Nanobody mutants against a bacterial DUF3791 domain-containing protein

The starting design is a nanobody that sits against a mostly helical surface of a bacterial DUF3791 domain-containing protein, using its CDR1 and CDR3 loops. All structures and binding effects here come from computation, not experiment.

Target sequence: MNMNEQQQILFMQIRILRMASERFNLSLKETAQLFKKCDALKYIRECFGIFHVEGDEAVFDDIKDYLKIKGAAV

Starting nanobody: QVQLVESGGGLVQAGGSLRLSCAASGRLPMTITYGWYRQAPGKQRELVAAISAGGITNYGDFVKGRFTISRGNAKNTVYLQMNSLSVEDTAVYYCAAGLPPDLGVGIRSPSDVDYWGQGTQVTVSS

Modelled complex:
């Protein structure tokens, strides 16, 4: 993984975190804690090959489904 | 709620073929891996085949090229083509779905499965 891809992954993680905070009506801190509990940031990194050709709405929908599978009440 | 529904099981003569189908209802992540497991009486569930979102497949050693897993055009359907069946293939076959494996490991054990189907019986007579 090159440095540019690492930056793209980070930016996606941040965008999805902000979207989730807004959509779930949680603070950014609460959302980050949820993502940490469910390993969602790692999931985004590992699935970047699939996610990077999708729009942010499609990626967010996928993350919501992932969080539900991991036990989140979202 | 996500549900996996199997069909295509039944009674077949040794040497024969069956095609199992599984349809997922509800929404699953685009990264989902589908698979088939089987369980014979008195045995643990064992992996038959799995297919990733990208189409990468893996098979249990006992398959020996006789079975083929594939995804349908709609991406929410998975098939198992079973050829050259023997009495040792008699079992309940379960559709399974799970998220991508950590560290590149695919769905390998039943504990890796997030959703199970109800199972469909395959009985191979001699």

Numbering runs sequentially along each chain, not by an antibody scheme, and every mutation is in the binder. In CDR1, R27 forms a salt bridge with target D65, P29 rests on target D65 and I69, and M30 and T31 cover a patch around target I50 and F51. In CDR3, L99, D114 and Y115 meet target I69, while D102 pairs with target K42 close to the like-charged target E46. Each mutant is built on and compared with the reference, the best design so far.

1. Binder T31 hydrogen-bonds to target Y43 and lies against target Y43, C47, I50 and F51. What does T31->R do? Prediction: Computed binding is about the same, and the reference stays. Arginine keeps only the packing with target Y43 and C47, and binder M30 loses several contacts. New contacts from binder P29, L99 and L103 may compensate.

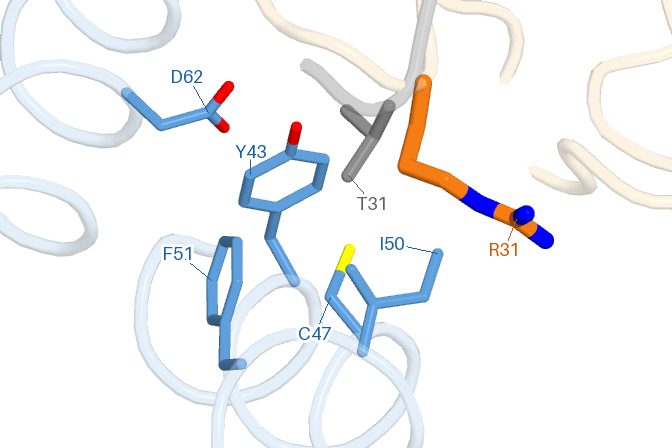
T31->R, with the old side chain in gray, the new in orange, and target Y43, C47, I50, F51 and D62 in blue. In every panel, a dashed line is a polar contact in that particular model; a bond that most other predictions lack is treated as absent in the text.

2. How does T31->V fare, replacing the hydroxyl beside target Y43 with a methyl? Prediction: The modelled interaction gets weaker, and no reliable pose emerges. Valine is close to threonine in shape, so an uncompensated loss of the hydrogen bond is a plausible cause.

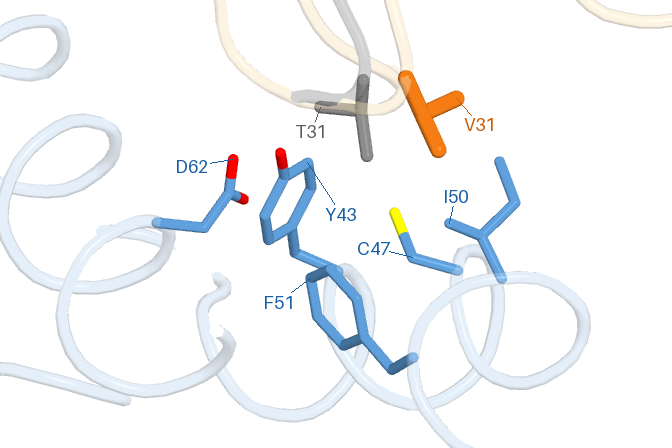
T31->V beside target Y43, C47, I50 and F51.

3. What if T31->Y brings an aromatic ring to that same patch? Prediction: Computed binding goes down, and the binder cannot be placed with confidence. A rigid ring may fit poorly where a flexible arginine can adjust.

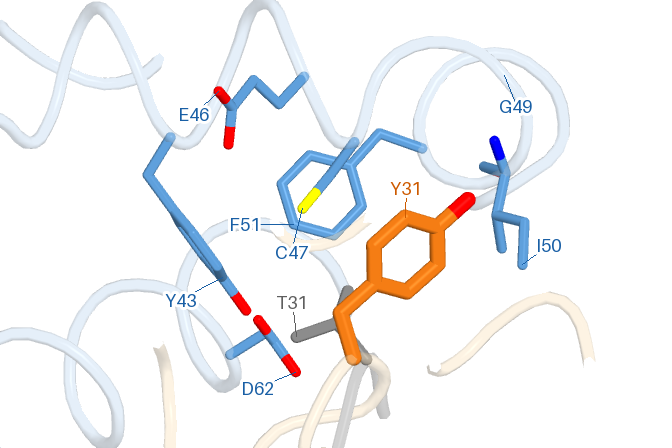
T31->Y with target residues including Y43, E46, C47, I50 and F51.

4. Binder I32, in CDR1, has no consistent contact with the target. What follows from I32->M? Prediction: The mutant is superior by the score and becomes the reference. Methionine only grazes target I69. Its unbranched chain may settle more easily there, but so slight a contact does not fully explain the gain.

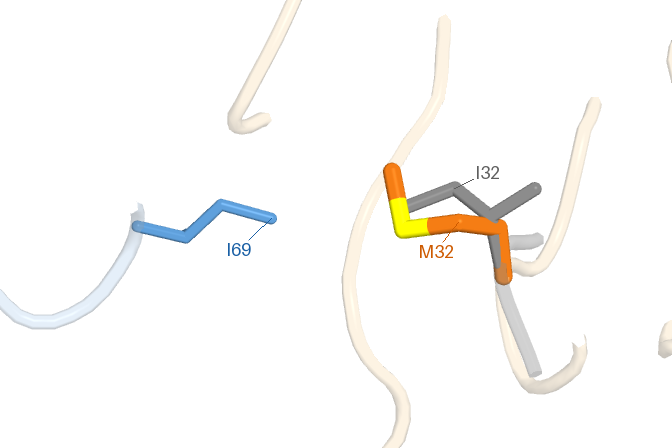
I32->M near target I69.

5. Binder M30 nestles among target I50, F51, E54, A58 and D62, with a backbone hydrogen bond to that aspartate. What is the effect of M30->R? Prediction: Predicted affinity decreases sharply. Arginine forms a salt bridge with target E54 but gives up the packing and the hydrogen bond. One charge pair apparently cannot replace a well-seated hydrophobic side chain.

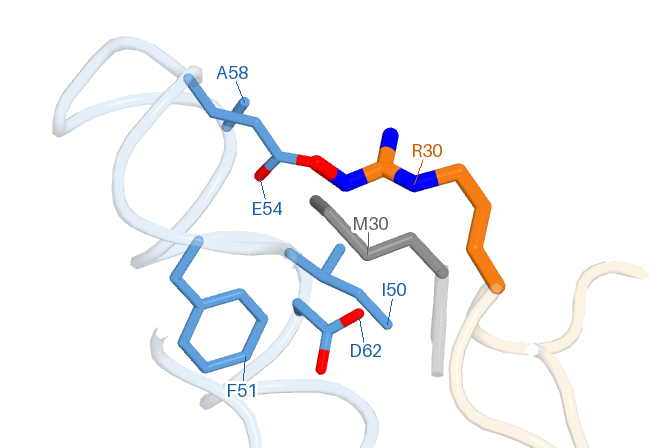
M30->R among target I50, F51, E54, A58 and D62.

6. Binder M32 brushes target I69. How does M32->K compare? Prediction: The modelled interaction gets much weaker, leaving no dependable pose. Lysine is also long and unbranched, so its charge beside a nonpolar residue is the likely problem.

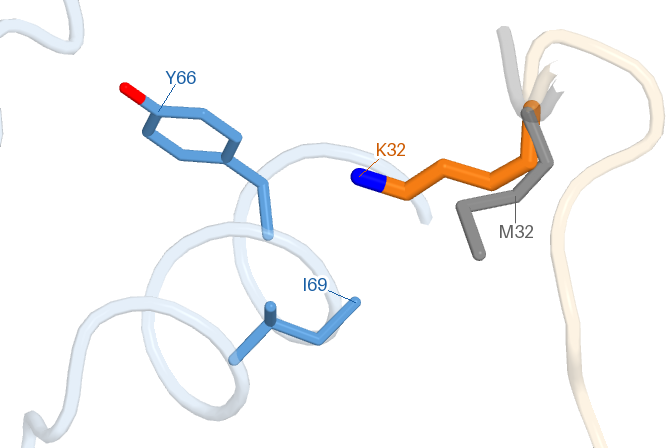
M32->K laid onto the earlier design's pose, with target Y66 and I69.

7. Binder L28, in CDR1, makes only glancing contact with target D65. What happens with L28->V? Prediction: This mutant is inferior by the score. Valine has no lasting target contact, and binder T31 loses target F51, although CDR3 gains contacts with target K70 and Y43. Branching near the backbone may shift CDR1.

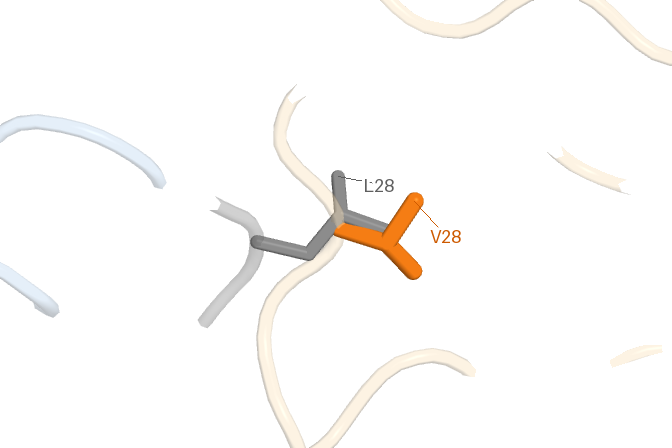
L28->V, with no target residue close enough to draw.

8. With M32 in place, binder T31 still bonds to target Y43 and touches target C47, I50 and F51. What does T31->V do in this background? Prediction: Computed binding goes down again. Valine contacts target Y43 and C47 only, suggesting that threonine's hydroxyl helps seat it across the whole patch.

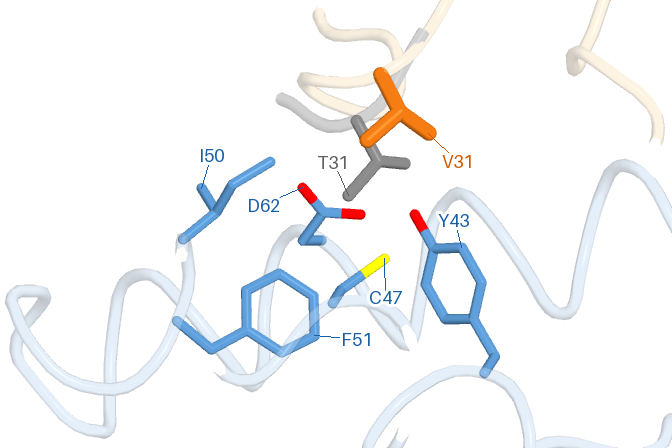
T31->V with target Y43, C47, I50, F51 and D62.

9. Binder Y115, in CDR3, leans on target I69. What comes of Y115->V? Prediction: Predicted affinity increases, and the reference now carries I32->M/Y115->V. Valine makes no regular target contact, but binder M32 now packs against target I69 and binder P29 reaches target Y66. Removing the ring may let CDR1 settle closer.

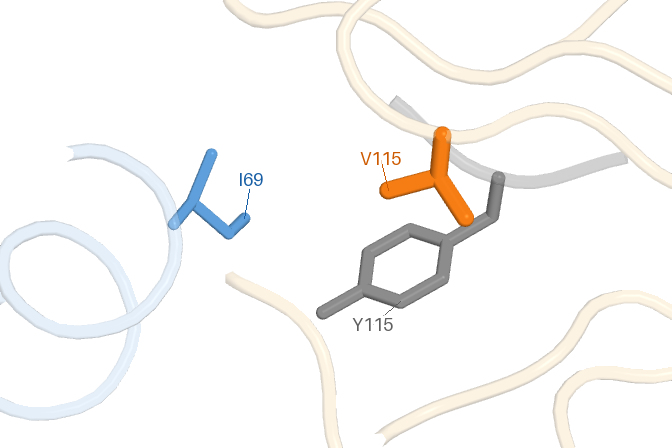
Y115->V near target I69.

10. Binder P29 now rests on target D65, Y66 and I69. How does P29->M fare? Prediction: Computed binding goes down steeply, and the pose is uncertain. Methionine is longer and lacks the ring that restrains proline's backbone; either difference could unsettle the loop.

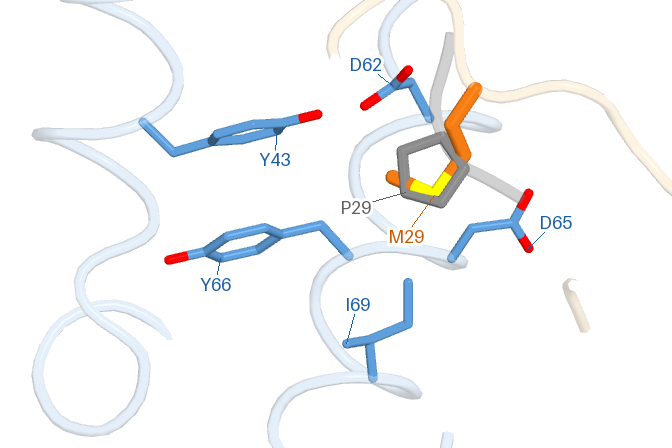
P29->M with target Y43, D62, D65, Y66 and I69.

11. Binder T31 retains its contacts with target Y43, C47, I50 and F51. What does T31->Y do to the current reference? Prediction: The mutant is far inferior by the score, with no trustworthy pose. Tyrosine has a hydroxyl, but probably holds it too far out, on too bulky a ring, to mimic threonine.

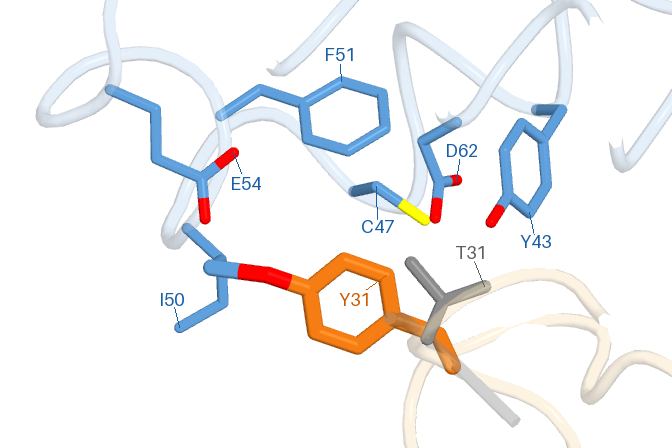
T31->Y beside target Y43, C47, I50, F51 and E54.

12. What if P29->H offers target D65, Y66 and I69 a polar aromatic ring in place of proline's? Prediction: The modelled interaction gets far weaker, and no convincing placement is found. As with methionine, added bulk or lost backbone restraint could be responsible.

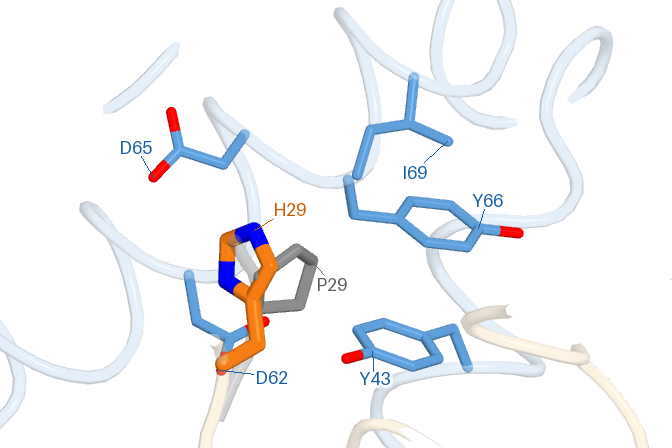
P29->H facing target D62, D65, Y66 and I69.

13. In the reference, binder L103 of CDR3 touches target C47. What is the result of L103->R? Prediction: Computed binding goes up, making this mutant the reference. Arginine itself holds no stable target contact. Binder P100 takes over from L99 against target Y43, and binder D102 regains the salt bridge with target K42 seen at the start. The loop may be repositioning, and a positive charge may suit this acid-rich surface.

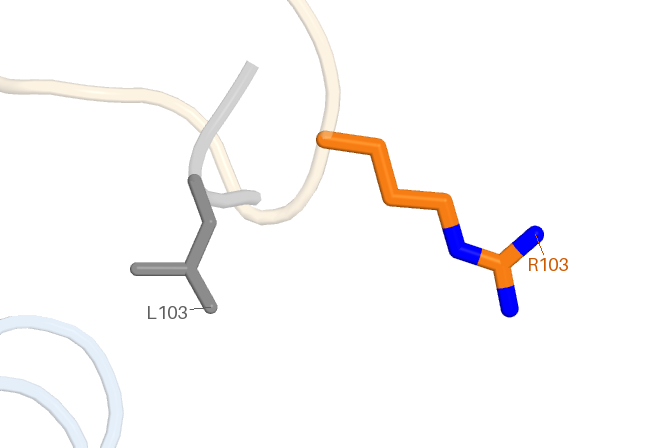
L103->R, with the old binder laid onto the new pose and no target residue close enough to draw.

14. Binder P29 now contacts target D65 and I69. What happens when P29->G removes its side chain? Prediction: Predicted affinity decreases greatly, with no well-defined pose. Since small and large replacements both fare badly, crowding cannot be the whole explanation; proline's rigidity and compact fit probably matter.

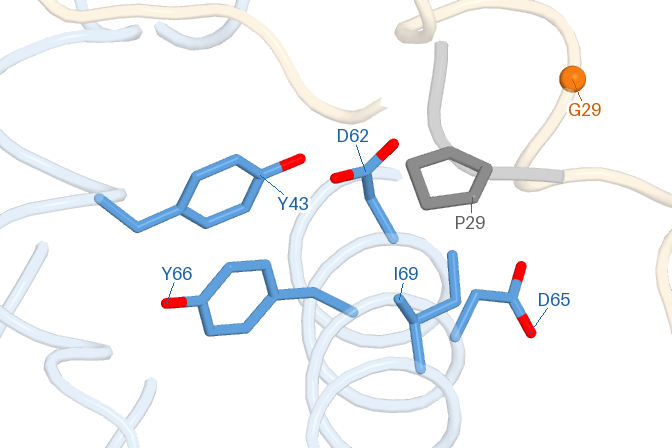
P29->G laid onto the earlier design's pose, with target D65, Y66 and I69.

15. Binder M32 sits against target I69. How does M32->R compare? Prediction: Computed binding goes down by a wide margin, and the binder's placement is unresolved. Together with the lysine result, this suggests that a positive charge is poorly tolerated here.

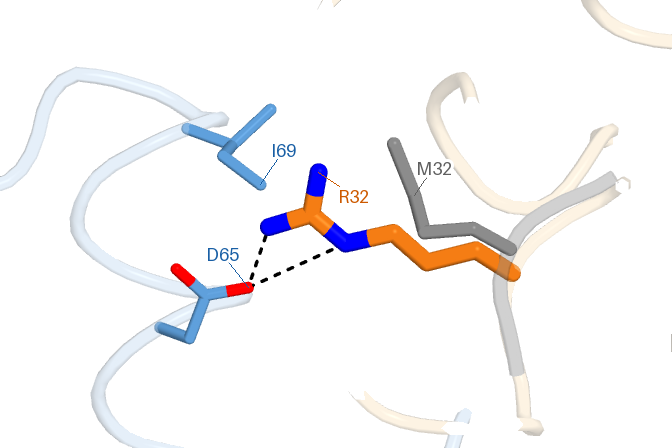
M32->R near target D65 and I69.

16. Binder D102 forms a salt bridge with target K42. What does D102->P change? Prediction: Predicted affinity is essentially level, so the reference keeps aspartate. Proline packs against target E46, while the salt bridge and the contact of binder P100 with target Y43 disappear. The gains and losses may roughly cancel.

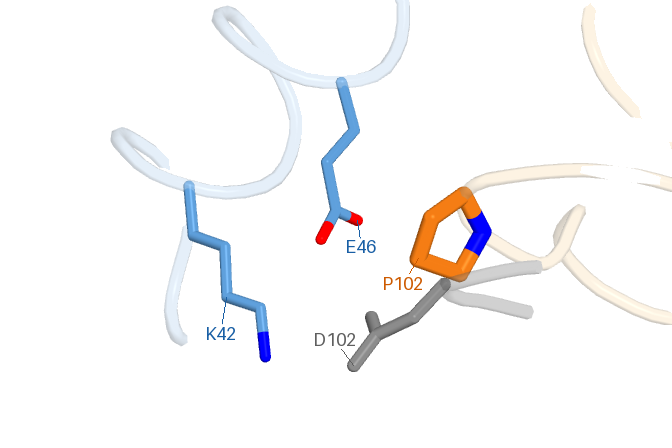
D102->P beside target K42 and E46.

The best design overall carries I32->M/L103->R/Y115->V. It is far superior to the start by the score, and its interface is predicted with confidence.

Final nanobody: QVQLVESGGGLVQAGGSLRLSCAASGRLPMTMTYGWYRQAPGKQRELVAAISAGGITNYGDFVKGRFTISRGNAKNTVYLQMNSLSVEDTAVYYCAAGLPPDRGVGIRSPSDVDVWGQGTQVTVSS

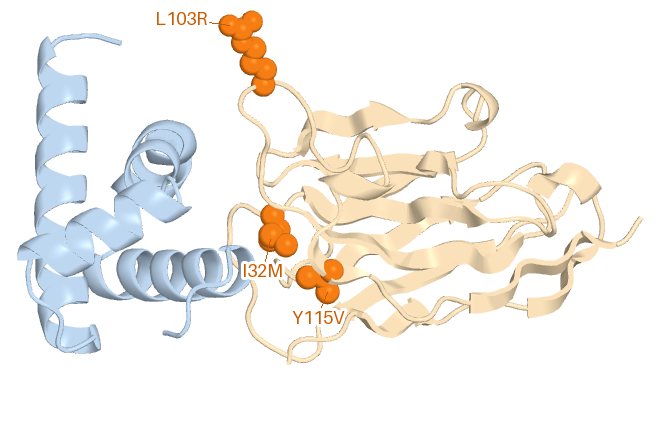
The whole final complex, with the target in pale blue, the binder in pale orange, and side chains that differ from the start as orange spheres.

The predictions favor a binder anchored through CDR1. They prefer a rigid proline at 29 against target D65 and I69, a hydrophobic methionine at 30 beside target I50, F51 and A58, and a flexible, uncharged methionine at 32 on target I69. At 31, a small threonine that hydrogen-bonds to target Y43 fits well, though arginine is tolerated. Binder R27 adds a salt bridge with target D65.

In CDR3, L99 and D114 meet target I69, P100 meets target Y43, and D102 makes a replaceable salt bridge with target K42. The predictions also favor valine at 115 and arginine at 103, apparently for helping other residues sit well. They disfavor replacing binder P29, a positive charge at 30 or 32, valine or tyrosine at 31, and valine at 28.